# Fitting an antibody to a Rieske domain

The surface this antibody covers is mostly loop, flanked by short stretches of strand and helix. It offers a phenylalanine, a patch of methionine, isoleucine and valine, a pair of histidines and an aspartate. It belongs to a Rieske domain-containing protein from Alphaproteobacteria.

The target: MAWHAVAKAEDVAEGTVRAASAAGIMLALYRIDGAFYATSDVCTHAFALLSDGYLDGDCIECPIHQALFHVPTGEVRSEPASVPLKTYPIRLEGDTLMVEIAED

The starting antibody Fv: VH: EVQLQQSGPELVKPGASVKISCKASGYTFTRHVLHWVKQSHGKSLEWVGYTFAFEGRIGYNQKFKSKATLTLDNSSRTAYMELRSLTSEDSAVYYCVRTLLRKGKSFMDYWGQGTTLTVSS VL: DIKMTQSPSSMYASLGERVTITCKASQGIYGWLSWFQQKPGKSPKTLIYRASNLYDGVPSRFSGSGSGQDYSLTISSLEYEDMGIYYCLQDASLTLTFGAGTKLELK

Computed backbone of the complex, before any changes:
Amino acid sequence: MAWHAVAKAEDVAEGTVRAASAAGIMLALYRIDGAFYATSDVCTHAFALLSDGYLDGDCIECPIHQALFHVPTGEVRSEPASVPLKTYPIRLEGDTLMVEIAED
Amino acid sequence: EVQLQQSGPELVKPGASVKISCKASGYTFTRHVLHWVKQSHGKSLEWVGYTFAFEGRIGYNQKFKSKATLTLDNSSRTAYMELRSLTSEDSAVYYCVRTLLRKGKSFMDYWGQGTTLTVSS
Amino acid sequence: DIKMTQSPSSMYASLGERVTITCKASQGIYGWLSWFQQKPGKSPKTLIYRASNLYDGVPSRFSGSGSGQDYSLTISSLEYEDMGIYYCLQDASLTLTFGAGTKLELK
Repeated sequence: MAWHAVAKAEDVAEGTVRAASAAGIMLALYRIDGAFYATSDVCTHAFALLSDGYLDGDCIECPIHQALFHVPTGEVRSEPASVPLKTYPIRLEGDTLMVEIAED
Repeated sequence: EVQLQQSGPELVKPGASVKISCKASGYTFTRHVLHWVKQSHGKSLEWVGYTFAFEGRIGYNQKFKSKATLTLDNSSRTAYMELRSLTSEDSAVYYCVRTLLRKGKSFMDYWGQGTTLTVSS
Repeated sequence: DIKMTQSPSSMYASLGERVTITCKASQGIYGWLSWFQQKPGKSPKTLIYRASNLYDGVPSRFSGSGSGQDYSLTISSLEYEDMGIYYCLQDASLTLTFGAGTKLELK
């Protein structure tokens, strides 16, 4: 497990989702009510990017089939998804967002 | 330049196993999906399954779950398909195929050259 | 699994003719459909992605259309090099399925 710089905090606006990557992992970064979150950017029910989707409160809607996932936990909130998103620990160090990713 | 280089043709006996490789180059291996596709009789295309180095994801068409084992090696940027308990029904050309995953785009964009498998007694 | 019914299975057409090939999905696929061309002895090549987007380097005589369950590939004016087998693919789910193919031959 190692921490990676993925974005400046100011580049992830409140109520938005942004694509990022670190250590070969495609990440979606979120800012919700001032808190930062990170999940896999790849939907679990189709090969599509969540950063292309729609953030509605604390749920991210997949751009295909409108499947909803709870961002803080990765939990499925609607059909057709049935597998939760992988979530990643995220923290702010100065002005930089850091995400913890398993080492290979 | 994107390349998917597959291992060479195989001639094998019934009951044996074979392991086919697909070496990727010209792109970040962990960002895109590699699929395996079986082409029978020069026409019929069947999706076998995928490997995706992102999060170590691997998935199968249920029809092939007892026949194929898909693996990958990030360090060599290579995906593998092992086919076991071979019969003449497994004789086919097998392709590895990339799905591009980029903002606003997700589709199969590049096909390997194919690997011909012949199972004969 | 989402079944893709492709028609016709084969056809003959003349140079300069307008050609249409269809795929019907067993359920809505939201435009997540690709078209491929395979020439004899070659790997398939991508023509169209997301139902209607022309892949780089593909001649503009190729076009794709459709929505919901019904999709088509059109060649506006057939050229000699367009002979081969055409396939549709749905990738709206993690279980991908191909159409059975359409063999296009010169009349």

Structures and effects on binding are all computed here, not measured. Each mutant is compared with the template, the best design so far. Antibody residues are marked VH or VL and numbered sequentially along each chain; unmarked residues are the target's.

## 1. What does an aromatic ring do in CDR-H1?

VH Arg31Tyr is predicted to leave binding about the same. The arginine rests against Met26, and tyrosine extends that contact to Gly24 and Ile25. Touching more residues brings no evident benefit, so arginine stays.

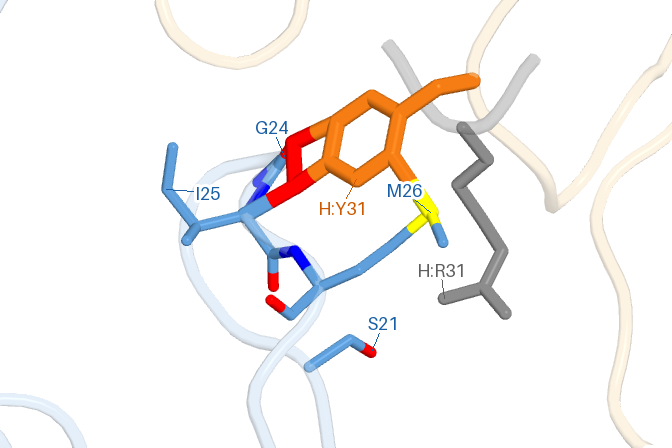
VH Arg31Tyr beside Gly24, Ile25 and Met26, with the old side chain gray, the new one orange and the target blue. Each close-up shows one of several predicted models, with close polar atoms joined by dashes; the text follows the consensus of the predictions, so the two can differ.

## 2. What comes of adding polar groups in three loops?

Together, VH Phe54Tyr, VH Lys103Arg and VL Ser93Asp make little predicted difference. In CDR-H2, VH Tyr54 gains a hydrogen bond to the Met26 backbone but loses contact with Ser40. In CDR-H3, VH Arg103 lies against Ala19, giving up the lysine's salt bridge to Asp52. VL position 93 only grazes the target either way. Gains and losses may cancel, and the template stands.

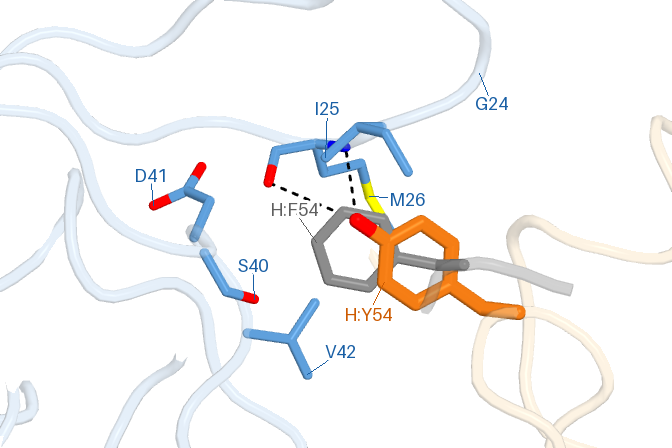
VH Phe54Tyr with Ile25, Met26, Ser40 and Val42.

## 3. How do three conservative swaps fare?

VH Val33Ile, VH Arg57Lys and VL Trp32Phe are jointly predicted to weaken binding. In the template, VH Val33 meets Phe47, VH Arg57 skims the loop around Val42, and VL Trp32 leans on Ile64. The mutant cannot be placed reliably on the target, leaving the responsible substitution unknown.

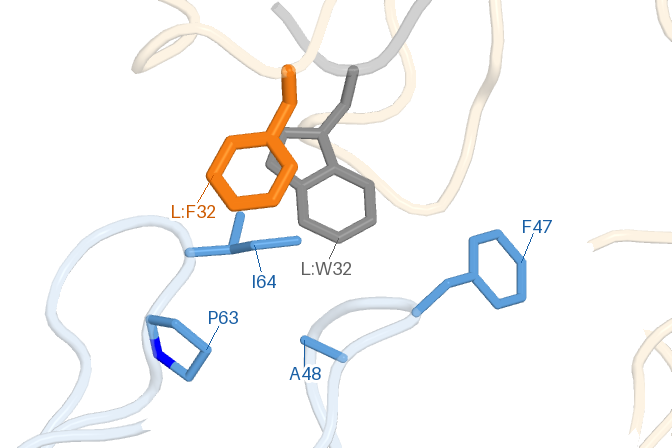
VL Trp32Phe near Pro63 and Ile64.

## 4. Can arginine replace a CDR-H2 tyrosine?

With VH Tyr50Arg, predicted binding weakens, and the model settles on no convincing complex. The tyrosine is one of several side chains surrounding Phe47. A flexible, charged replacement probably makes a poorer wall for that hydrophobic pocket.

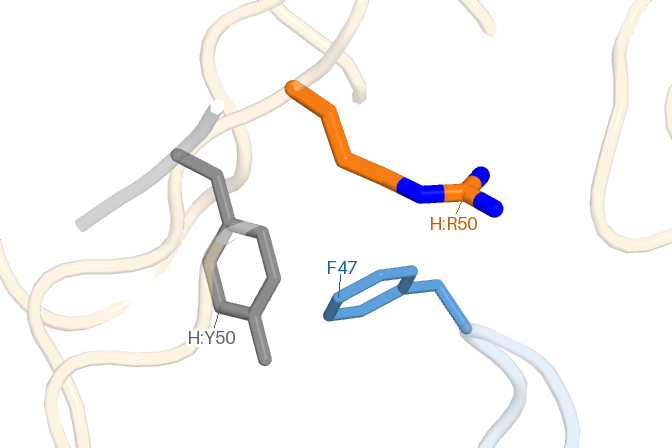
VH Tyr50Arg next to Phe47.

## 5. What if CDR-H2 and CDR-L3 change together?

Combining VH Tyr50His, VH Glu55Lys and VL Leu94Ala is predicted to weaken binding sharply. VH Tyr50 and VL Leu94 both touch Phe47, while VH Glu55 hydrogen-bonds to Ser40 and Tyr88. Shrinking two pocket walls and reversing a charge could each hurt, but no dependable structure emerges to separate them.

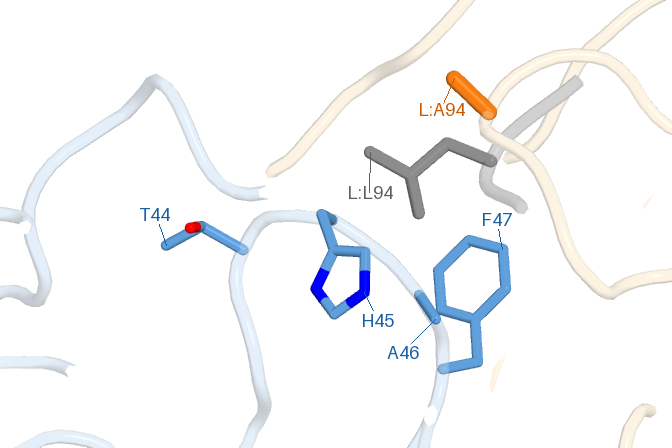
VL Leu94Ala, laid onto the template's pose, with His45, Ala46 and Phe47.

## 6. What about a more basic CDR-H3 and a smaller VL ring?

VH Lys103Arg, VH Gly104Lys and VL Trp32Phe together are predicted to strengthen binding. VH Arg103 keeps the Asp52 salt bridge and adds a hydrogen bond to Ser51. VH Lys104 retains glycine's backbone bond to Asp52 and now also packs against it, while VL Phe32 still covers Ile64. Elsewhere, VH Arg57 and VH Leu101 close in on Val42.

Basic side chains plausibly suit the acidic Asp52, though no single substitution can take the credit. All three enter the template.

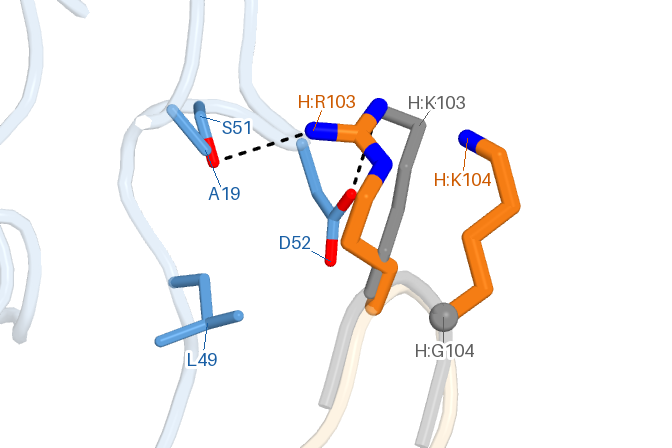
VH Lys103Arg and VH Gly104Lys near Ser51 and Asp52.

## 7. How does an acid sit at VH position 31?

VH Arg31Glu weakens predicted binding and leaves the docking uncertain. Since tyrosine is tolerated here, positive charge seems dispensable. A shorter, negative side chain may simply be a poor neighbor for the nonpolar Met26.

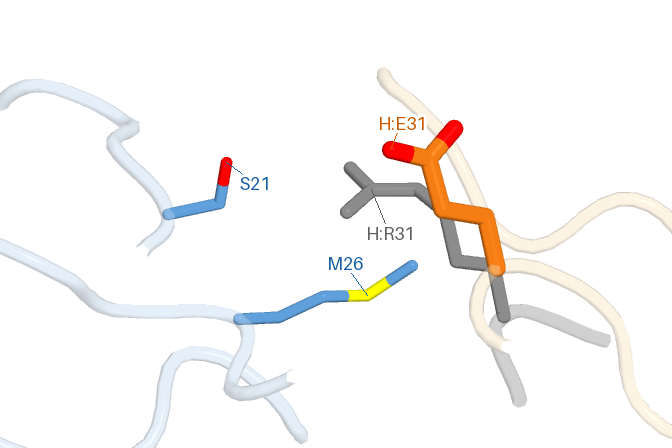
VH Arg31Glu with Ser21 and Met26.

## 8. What does pairing asparagine with arginine do?

A large drop in binding is predicted for VH Arg31Asn with VH Tyr50Arg. The original residues touch Met26 and Phe47 respectively, and the mutant has no trustworthy pose. VH Tyr50Arg is unfavorable alone in mutant 4, but the template has since changed, so asparagine's share is unclear.

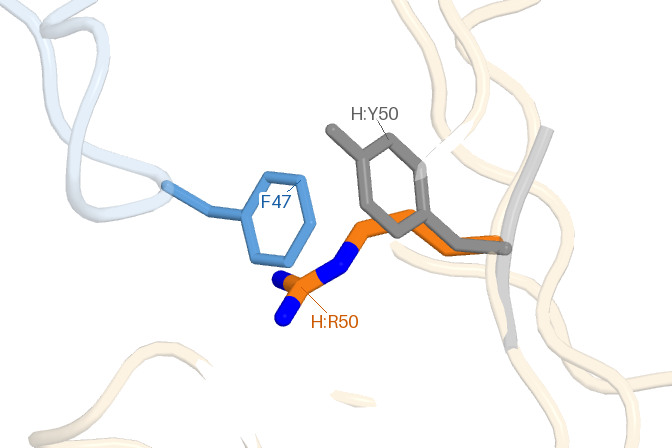
VH Tyr50Arg, laid onto the template's pose, beside Phe47.

## 9. Can leucine stand in at VH position 54?

VH Phe54Leu is predicted to weaken binding. Leucine keeps Ile25 and Met26 and picks up Gly24, but misses the phenylalanine's other partners, Ser40 and Val42. VH Ser106 also loses its hydrogen bond to the Phe47 backbone. A flat ring apparently spans this patch better than a branched chain.

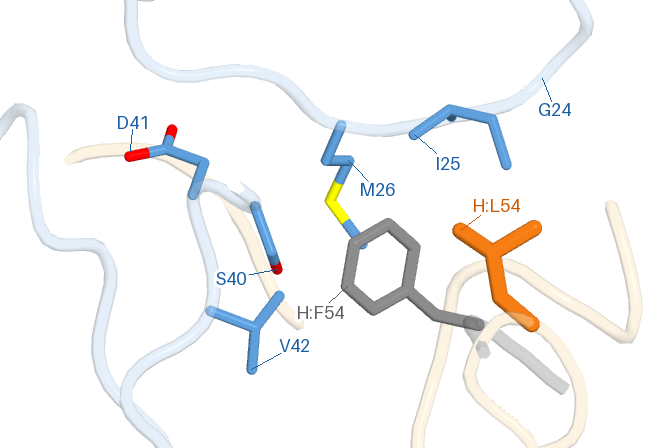
VH Phe54Leu among Gly24, Ile25, Met26, Ser40 and Val42.

## 10. And histidine at the same position?

Predicted binding strengthens with VH Phe54His, which joins the template. Histidine preserves the packing on Ile25, Met26 and Val42 while hydrogen-bonding to both Ser40 and the Met26 backbone. The site seems to favor a compact ring with polar atoms: leucine makes neither bond, and the longer tyrosine of mutant 2 makes only the backbone one.

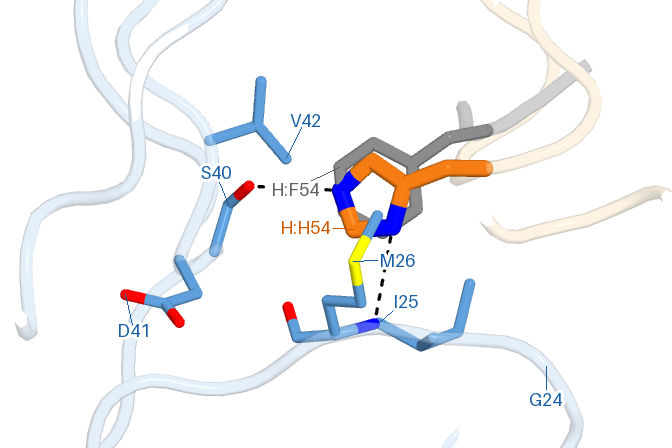
VH Phe54His among Ile25, Met26, Ser40 and Val42.

## 11. What happens when a CDR-H3 arginine is trimmed?

VH Arg102Ser is predicted to strengthen binding and is carried forward. Both residues only brush Leu49 and Asp52, so the contacts do not explain the gain.

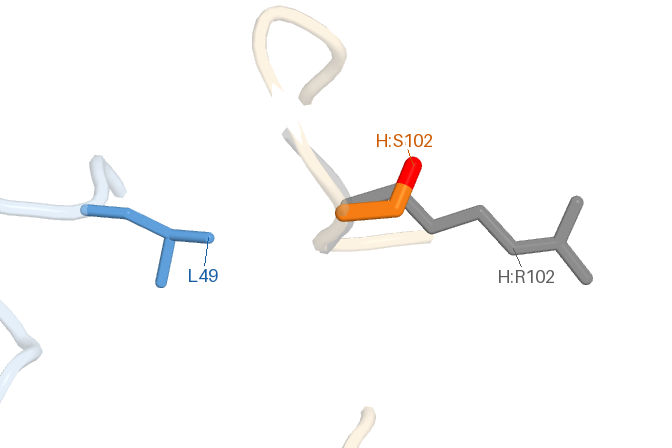
VH Arg102Ser near Leu49.

## 12. How does tryptophan compare with VH Tyr50?

VH Tyr50Trp is predicted to weaken binding greatly. Tryptophan still touches Phe47, but VH His54 loses its bond to Ser40, VH Glu55 leaves Lys86, and VH Thr30 leaves Gly24. The larger ring may push neighboring loops out of position.

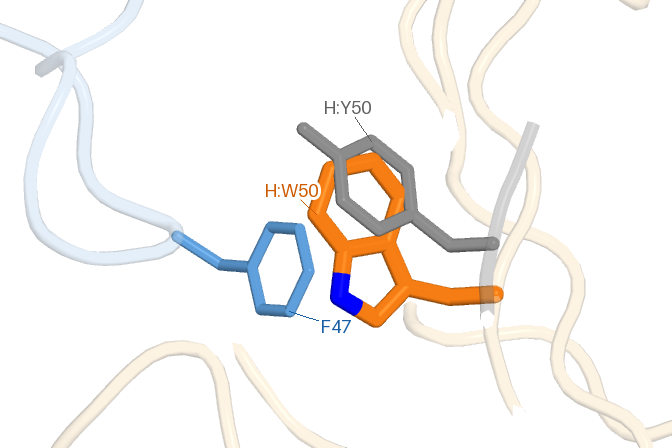
VH Tyr50Trp against Phe47.

## 13. What if two tyrosines are exchanged at once?

For VH Tyr50Gln with VL Tyr30Ile, predicted binding is far weaker. The original rings lie against Phe47 and His65 respectively, and the mutant yields no credible complex. The result fits a preference for tyrosine at VH position 50, though the VL substitution may contribute.

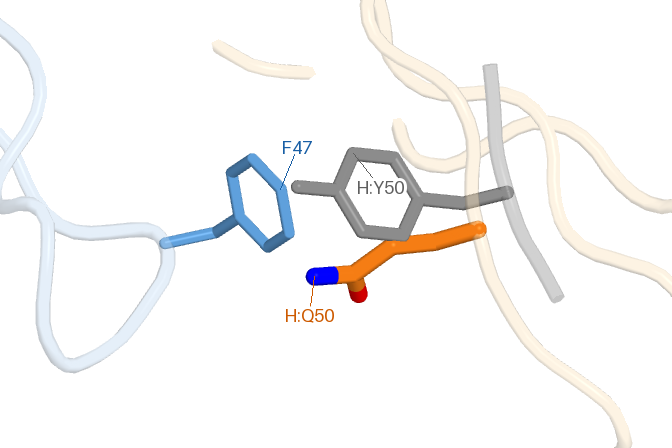
VH Tyr50Gln beside Phe47.

## 14. How do histidine and proline suit CDR-H1?

VH Thr30His with VH Val33Pro is predicted to strengthen binding, and both are kept. Each retains its predecessor's partner, Gly24 and Phe47 respectively. VH Phe52 now reaches Phe47 too, although VH Arg103 loses its Asp52 salt bridge. A snugger pocket, perhaps shaped by the rigid proline, could explain the gain, but neither substitution is tested alone.

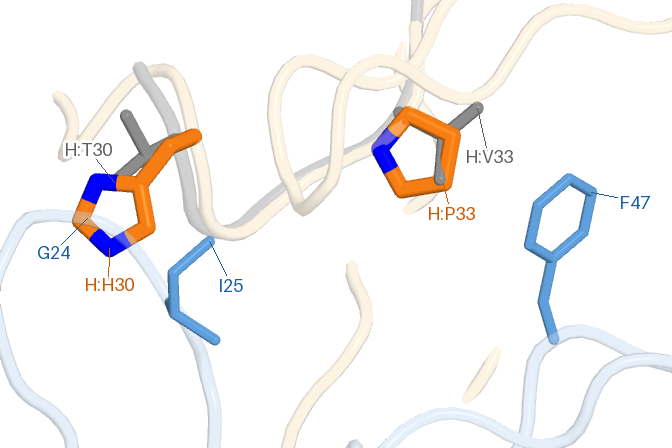
VH Thr30His and VH Val33Pro with Gly24, Ile25 and Phe47.

## 15. Can alanine replace a CDR-H3 leucine?

VH Leu101Ala is predicted to weaken binding substantially. Leucine spans Val42, Phe47, Ala48 and Leu49, whereas alanine reaches only Phe47. The hydrogen bonds from VH Lys104 to Asp52 and from VH Ser106 to Phe47 also vanish, suggesting that leucine seats the whole loop.

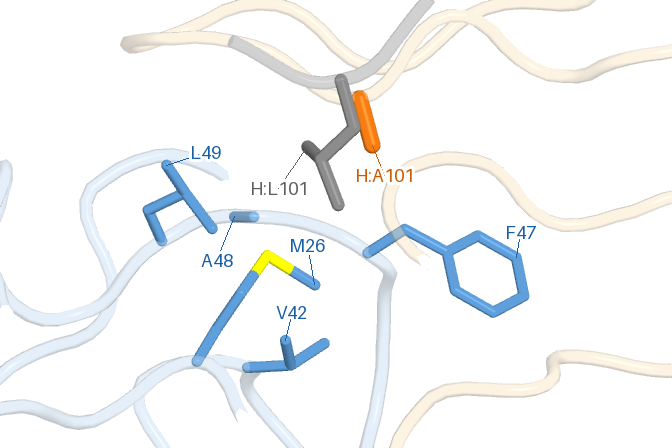
VH Leu101Ala with Val42, Phe47, Ala48 and Leu49.

## What this surface asks of a binder

Mutant 14 is the best design, with a confidently modelled interface and much stronger predicted binding than the start. It carries VH Thr30His, Val33Pro, Phe54His, Arg102Ser, Lys103Arg and Gly104Lys, plus VL Trp32Phe.

Its sequence: VH: EVQLQQSGPELVKPGASVKISCKASGYTFHRHPLHWVKQSHGKSLEWVGYTFAHEGRIGYNQKFKSKATLTLDNSSRTAYMELRSLTSEDSAVYYCVRTLLSRKKSFMDYWGQGTTLTVSS VL: DIKMTQSPSSMYASLGERVTITCKASQGIYGFLSWFQQKPGKSPKTLIYRASNLYDGVPSRFSGSGSGQDYSLTISSLEYEDMGIYYCLQDASLTLTFGAGTKLELK

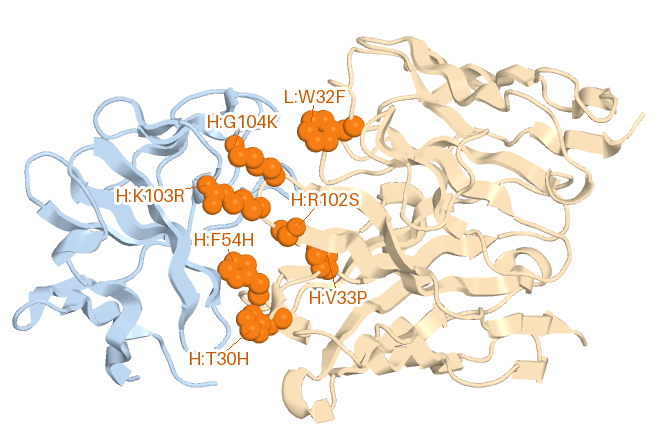
The final complex, with the target pale blue, the antibody pale orange and side chains that differ from the start as orange spheres.

The predictions favor a close-fitting, largely hydrophobic pocket around Phe47, built from VH Pro33, His35, Tyr50, Phe52 and Leu101 with VL Leu94. Within it, tyrosine at VH 50 and leucine at VH 101 have the clearest support. Beside Met26 and Ser40, they favor a small hydrogen-bonding ring at VH 54, and at the margin, serine over arginine at VH 102.

The best model also sets polar VH Glu55 and Arg57 against Ser40, VH Lys104 against Asp52, and VL aromatics against Ile64 and His65, though their individual worth is untested. The predictions advise against charge or extra bulk at VH 50, truncating VH 101, leucine at VH 54 and an acid at VH 31.